Antibody variants against the DUF771 domain-containing protein of Mammaliicoccus sciuri

Let us begin with the surface that the antibody covered. On our target, the DUF771 domain-containing protein of Mammaliicoccus sciuri, it was almost entirely helical, with a run of glutamates, a group of basic side chains and several aromatic rings. All the structures and binding effects here were predicted by computation, and none was measured.

Target sequence: MSQTIQATINIPPDYVLIKKVEHKQLVERQAIAMTMKEVCEEFQRDRTWVKKNVMDKPYFRRKIEKFSQFPEGKNGQYRFHRRKMLKFMDEYYEEIIERSEEN

Starting antibody Fv: VH: EVQLVQSGAEVKKPGASVKVSCKASGYNFLYKYLHWVRQAPGQGLEWIGYIKPSNGETTYRRKFQGRVTMTADTSTSTVYMELSSLRSEDTAVYYCARAYRRSAPLEYWGQGTLVTVSS VL: DVQVTQSPSSLSASVGDRVTITCRSSQSVISDDGVNNLSWYLHKPGKAPQLLIYEGAYRASGVPDRFSGSGSGTDFTLTISSLQPEDFATYYCQQSLYLPQTFGQGTKVEIK

Predicted complex (target, then binder):
């Protein structure tokens, strides 16, 4: 048997109350492409670390490049499929950290 | 150097339990999965299950469900596999093996522990 | 459970021969990231199994170039291009995508 408590909560002027479904829809409106800057932010590591330990490792690169565009030439940019890249990072995060600490 | 060192051979009677240890060294114990695989005499390799030491996550092959328990002691970097209600068909060499992820290859193996179940 | 079937169950060969072992999985072992979750192991009596090939095609560290893997999805092949005396062993393939993880029945390679 659940219990319910009634309360009045004021919403500050710079905040809005939205349903969980609406919040999910706003989050899902993020760009489909994910940048190298965003990947570095997710790892909380600088570009040099991410390039060395993830993008330039053949083991990880061959997995990422199936859903990503790697730079071609000096002016090229990384472009990742956002959801697939986030899934890759979730799946491989611990392995990336461990391999980065091996000689 | 990565090493997995298992406890020594055991001789047990049917109905007893056995607890095999696997001491890990040379890597960060928390970041890897430890699997258990056995080989009965004249048989192939049989996967038993795995444990992730960091959170105690386990998965067991259905035929062992209810008879096997895997635990990890992070302070000693040791995983234990306990198999209860032993039968003669549980006679096998038991291996621990390390993988980076649940589905990753088994890169490093312990030396094996012979468990003999005989009346 | 995903069935993993090796062929042949045993073979005899001479030093220098090319040896081919096949592995078939009852379901595709490709995960969403395009990885083939299929590994090959070498197992000698009295020793622990040794990883040879992972992800269908990649040699583990220290594995000689004469070992190669190929295939995708459900059908995989281990090839030993020039059999050496130390290659006398039983070879196992393993799928690791589905639980329970399953090994093939093994292929015993005997040197004539």

HC and LC mark the antibody's heavy and light chains, each numbered sequentially rather than by an antibody scheme. Every variant was made from the best design so far, the template, and compared with it.

1. The first variant combined HC p.Tyr100Arg in CDR-H3 with LC p.Asp33Ile in CDR-L1. The tyrosine had rested against target Glu95, Glu98 and Arg99 and hydrogen-bonded to Glu102; the aspartate had hydrogen-bonded to target Tyr92. The pair was far superior by the score and became the template. The arginine formed salt bridges with target Glu98 and Glu102, despite nearby Arg99, while the isoleucine nestled among target Phe67, Lys84, Phe88 and Tyr92. Either charge pairing or hydrophobic burial could have supplied the gain.

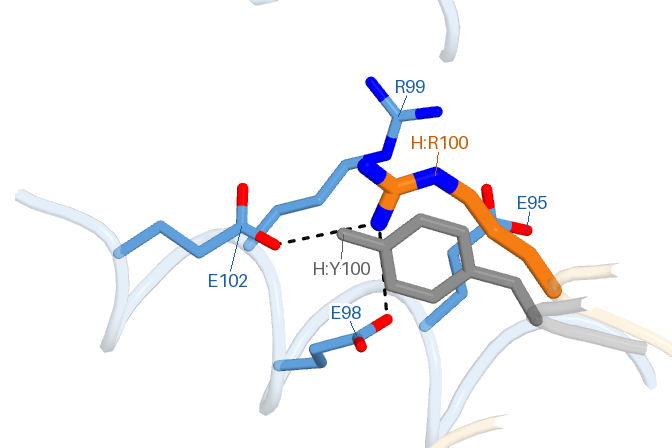
HC p.Tyr100Arg, old side chain gray and new orange, with target Glu95, Glu98, Arg99 and Glu102 in blue. Here and below, any dashes link polar atoms that lie close in one sampled model; a bond that most other predictions lack is treated as absent in the text.

2. Next came HC p.Tyr31Asn in CDR-H1 and HC p.Arg100His. The tyrosine had contacted target Glu98 and Glu101, and the arginine had bridged to Glu98 and Glu102. The mutations were predicted to be tolerated, leaving the template unchanged. Asparagine only grazed target Glu94, and histidine lay against Glu95, suggesting that those salt bridges were dispensable.

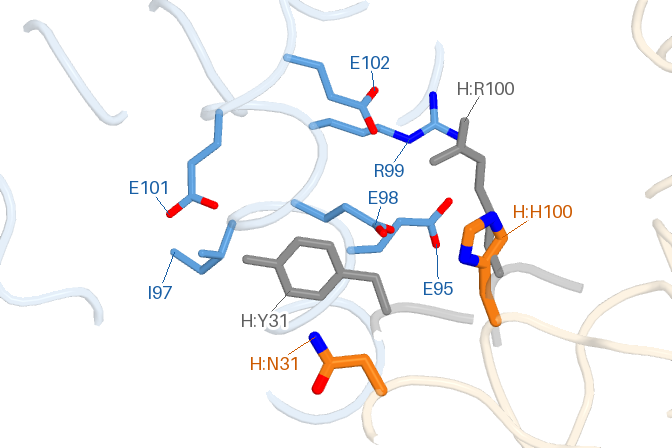
HC p.Arg100His and p.Tyr31Asn with target Glu95, Glu98, Glu101 and Glu102.

3. LC p.Glu55Met replaced a CDR-L2 glutamate that had paired with target Arg62 and Lys63. It was predicted to be severely damaging, and the template stood. The antibody could not be placed reliably, but losing the negative charge beside those basic residues was the likely cause.

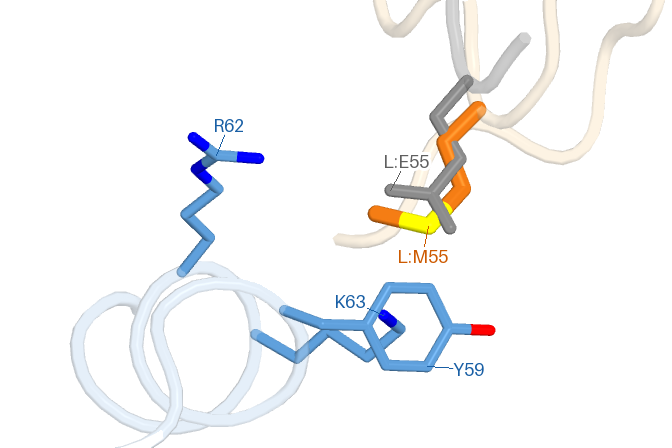
LC p.Glu55Met with target Tyr59, Arg62 and Lys63.

4. HC p.Leu30Thr in CDR-H1 accompanied LC p.Asp32Glu in CDR-L1. The leucine had no consistent target partner, while the aspartate had formed a salt bridge with target Lys87. This variant was superior by the score, and both mutations were carried forward. Glutamate kept the bridge and threonine found no partner, so the contacts left the gain unexplained.

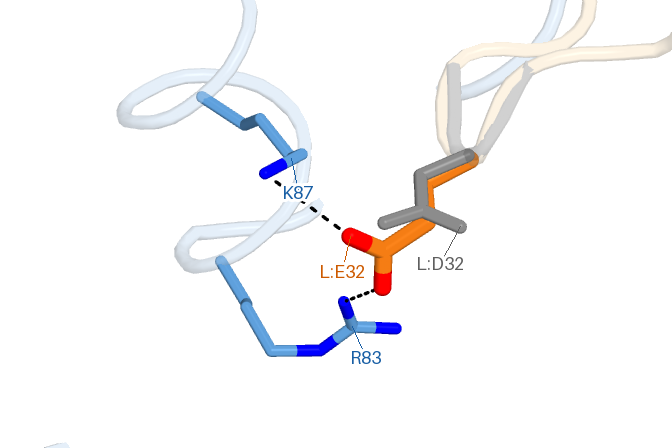
LC p.Asp32Glu with target Arg83 and Lys87.

5. HC p.Tyr31Arg was paired with HC p.Lys52Asp in CDR-H2. The tyrosine had leaned on target Glu94 and Glu98, and the lysine had bridged to Glu94. Inferior by the score, the variant was dropped. Arginine reached target Glu101, but aspartate made no lasting contact and CDR-H3 lost some packing. Placing an acid near target Glu94 may have outweighed the new salt bridge.

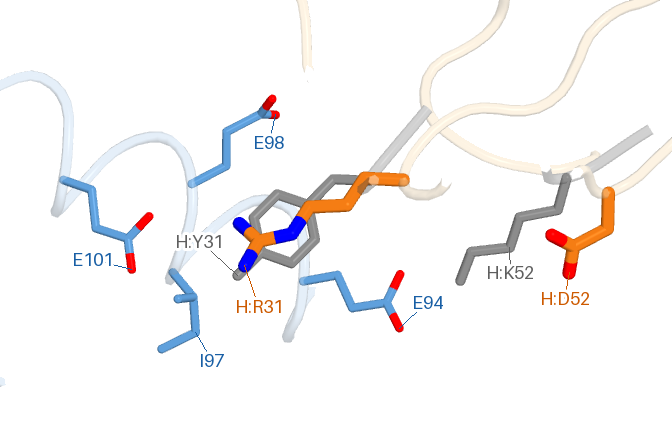
HC p.Tyr31Arg and p.Lys52Asp with target Glu94, Ile97, Glu98 and Glu101.

6. HC p.Lys52Ala changed that same partner of target Glu94, alongside HC p.Arg101His in CDR-H3. The arginine had formed salt bridges with target Glu91 and Glu95 and a hydrogen bond with Tyr92. The combination was predicted to be highly damaging and was discarded. Alanine fell out of contact, histidine touched only target Tyr92, and HC Arg100 bridged to Glu95 instead of Glu102. Removing positive charges from this acidic surface probably hurt, though neither mutation was isolated.

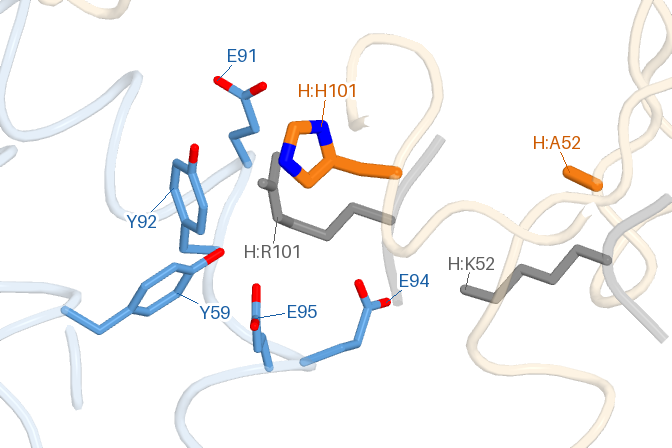
HC p.Arg101His and p.Lys52Ala with target Glu91, Tyr92, Glu94 and Glu95.

7. HC p.Lys32His in CDR-H1 came with LC p.Gly34Gln in CDR-L1. The lysine had paired with target Glu98, while the glycine had just brushed Lys66. The result was level by the score, so the template stayed. Histidine hydrogen-bonded to target Glu98, and glutamine met Lys66 through packing and a backbone hydrogen bond, perhaps an even exchange for the salt bridge.

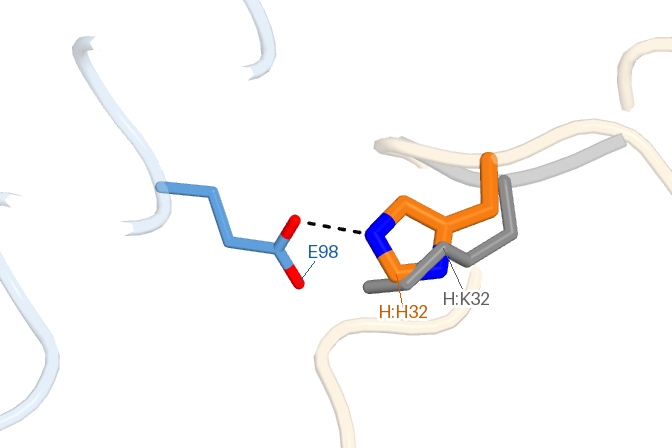
HC p.Lys32His with target Glu98.

8. LC p.Tyr54Thr in the framework joined LC p.Tyr58Gly in CDR-L2. The first ring had skimmed target Tyr59 and Arg62; the second had lain against Arg62 and hydrogen-bonded to it. This variant was far inferior by the score and was set aside. Neither replacement held a contact, LC Glu55 lost its bridge to target Arg62, and HC Arg101 lost its hydrogen bond to Tyr92. One or both rings may have supported those other interactions.

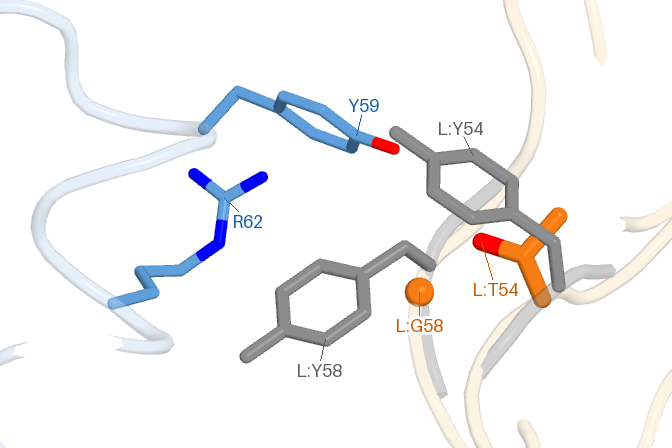
LC p.Tyr58Gly and p.Tyr54Thr with target Tyr59 and Arg62.

9. HC p.Lys32Arg revisited the lysine paired with target Glu98. It was predicted to be neutral and was not adopted. Arginine bridged to both target Glu98 and Glu102, which suggested that extra charge pairing from this position was worth little.

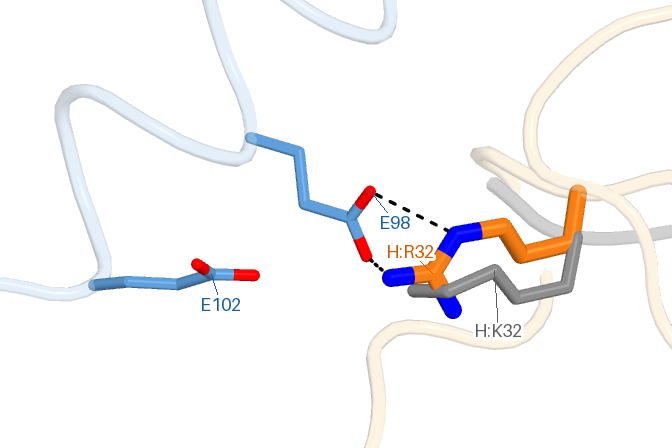
HC p.Lys32Arg with target Glu98 and Glu102.

10. HC p.Arg101Trp changed only the arginine that had engaged target Glu91, Tyr92 and Glu95. Predicted to be strongly damaging, it left the template in place. Tryptophan merely rested on target Glu91, and HC Arg100 lost its bridge to Glu102. As with histidine, a ring apparently could not replace arginine's charge and hydrogen bonding here.

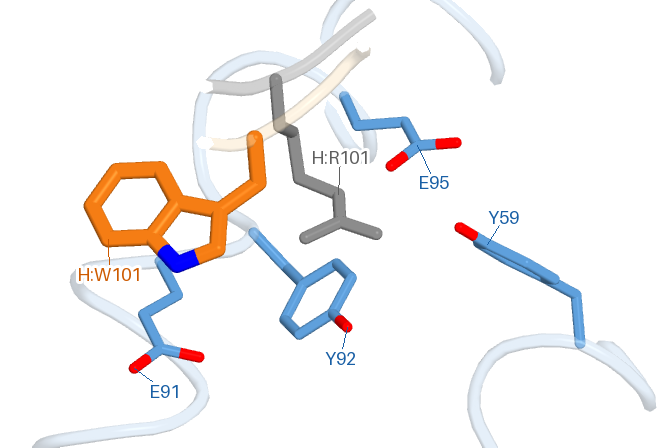
HC p.Arg101Trp with target Tyr59, Glu91, Tyr92 and Glu95.

11. LC p.Tyr58Phe removed the hydroxyl from a ring that had both touched and hydrogen-bonded to target Arg62. The mutation was predicted to be tolerated, without displacing the template. Phenylalanine kept the packing, so the hydrogen bond seemed to matter little.

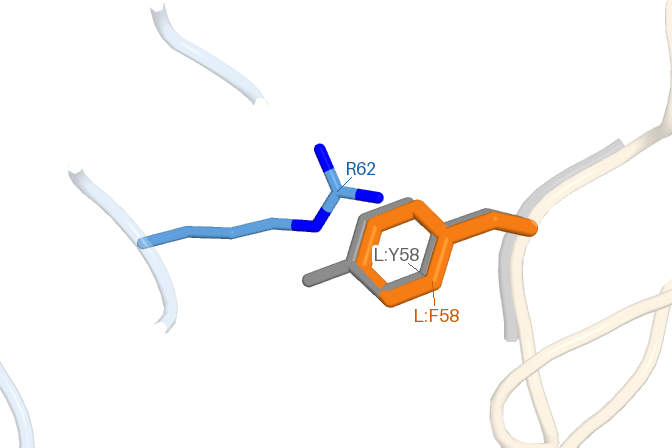
LC p.Tyr58Phe with target Arg62.

12. LC p.Gly34Tyr put a ring where glycine had scarcely reached target Lys66. This was predicted to be advantageous and gave us a new template. Tyrosine settled against target Lys66 and Lys84, and LC Glu32 gained a backbone hydrogen bond to Lys84. The ring probably benefited from the lysines' long hydrocarbon stems, offering a broader face than glutamine had.

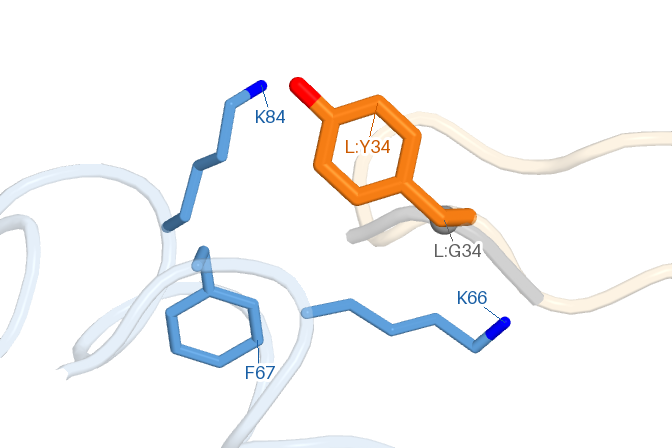
LC p.Gly34Tyr with target Lys66, Phe67 and Lys84.

13. HC p.Lys32Gly removed the side chain that had bridged to target Glu98. By the score it was superior, and it entered the template. Glycine made a backbone hydrogen bond to target Glu94, while HC Arg98 took over the bridge to target Glu98. HC Tyr31 also gained contact with target Glu101, and LC Tyr34 with Phe67. Glycine may have allowed a closer fit than lysine, histidine or arginine.

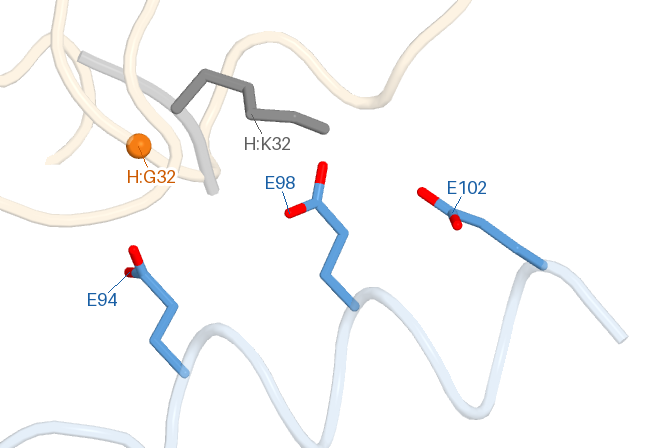
HC p.Lys32Gly with target Glu94, Glu98 and Glu102.

14. LC p.Tyr58His exchanged the ring lying against target Arg62. The variant was comparable by the score, and the template kept its tyrosine. Histidine preserved the packing and hydrogen-bonded to that arginine, while LC Tyr54 lost its own bond to it. Several kinds of ring apparently served here.

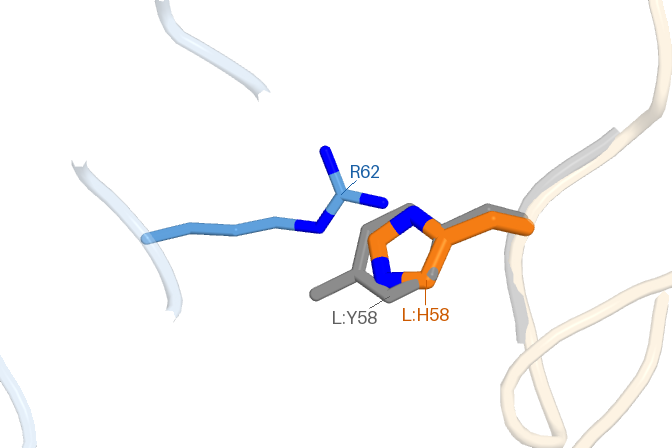
LC p.Tyr58His with target Arg62.

15. HC p.Gly32Asp and LC p.Glu55Trp altered the glycine bonded to target Glu94 and the glutamate paired with Arg62 and Lys63. Together they were predicted to be severely damaging, and neither was kept. No dependable binding arrangement emerged. Losing the glutamate might have sufficed, as with methionine, although aspartate near the target's acids could have contributed.

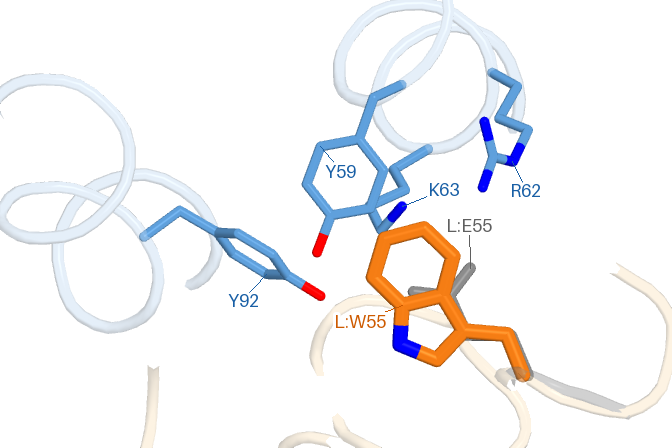
LC p.Glu55Trp, laid onto the template's pose, with target Tyr59, Arg62, Lys63 and Tyr92.

16. HC p.Gly32Leu was combined with LC p.Tyr58Arg, changing the same glycine at target Glu94 and the ring against Arg62. The pair was much inferior by the score, so the template remained. Leucine had no stable contact, and the new arginine lay close to target Arg62. Repulsion between the arginines, loss of the backbone bond, or both could have been responsible.

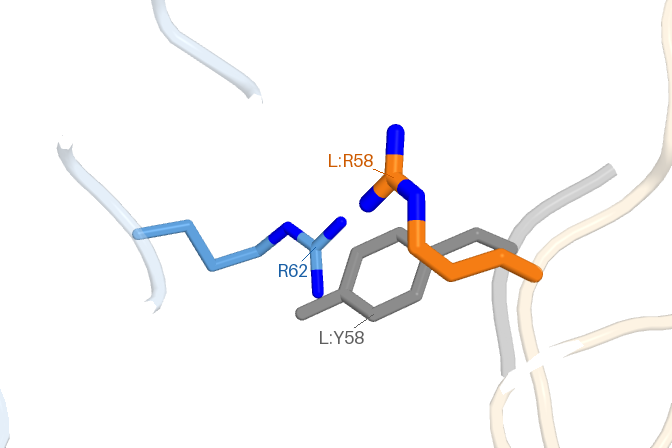
LC p.Tyr58Arg with target Arg62.

17. HC p.Tyr31Lys came with LC p.Val35Leu in CDR-L1. The tyrosine had touched target Glu94, Glu98 and Glu101, and the valine had touched Lys63. Predicted to be damaging, the variant was not retained. Lysine lost the packing and hydrogen bond at target Glu101, while leucine additionally reached Lys66 and Tyr92. The contacts did not reveal which mutation carried the cost.

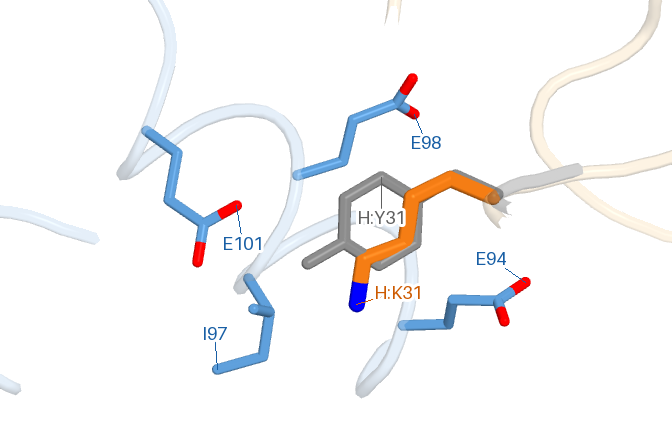
HC p.Tyr31Lys with target Glu94, Ile97, Glu98 and Glu101.

The best design overall was therefore variant 13, far superior to the start by the score and with a confidently predicted interface. It carried HC p.Leu30Thr, p.Lys32Gly and p.Tyr100Arg, together with LC p.Asp32Glu, p.Asp33Ile and p.Gly34Tyr.

Final antibody Fv: VH: EVQLVQSGAEVKKPGASVKVSCKASGYNFTYGYLHWVRQAPGQGLEWIGYIKPSNGETTYRRKFQGRVTMTADTSTSTVYMELSSLRSEDTAVYYCARARRRSAPLEYWGQGTLVTVSS VL: DVQVTQSPSSLSASVGDRVTITCRSSQSVISEIYVNNLSWYLHKPGKAPQLLIYEGAYRASGVPDRFSGSGSGTDFTLTISSLQPEDFATYYCQQSLYLPQTFGQGTKVEIK

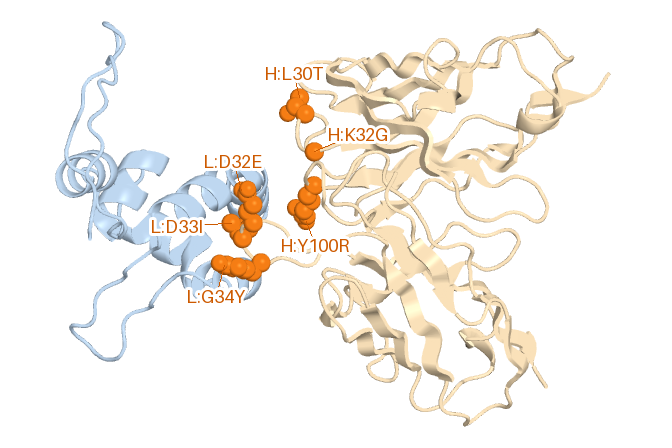
The whole final complex, target pale blue and antibody pale orange, with side chains that differ from the start as orange spheres.

So what did this target want from a binder? The predictions favored positive charges facing its glutamates, most clearly HC Arg101 at target Glu91 and Glu95. HC Lys52, Arg98 and Arg100 accompanied it, although histidine was tolerated at HC 100 in a paired variant. At HC 32, glycine was preferred even to side chains that formed salt bridges.

On the light chain, the predictions favored Glu55 opposite target Arg62 and Lys63, tyrosine at LC 34 against the target's lysines, and a ring at LC 58. The best design also placed hydrophobic LC Ile33 among the target's aromatics and acidic LC Glu32 at target Lys87, though neither was tested alone.

Above all, the predictions argued against giving up the charge of HC Arg101 or LC Glu55. With less certainty, because the mutations came in pairs, they also disfavored replacing HC Lys52, putting a basic residue at HC 31, stripping the rings from LC 54 and 58, and setting like charges opposite each other.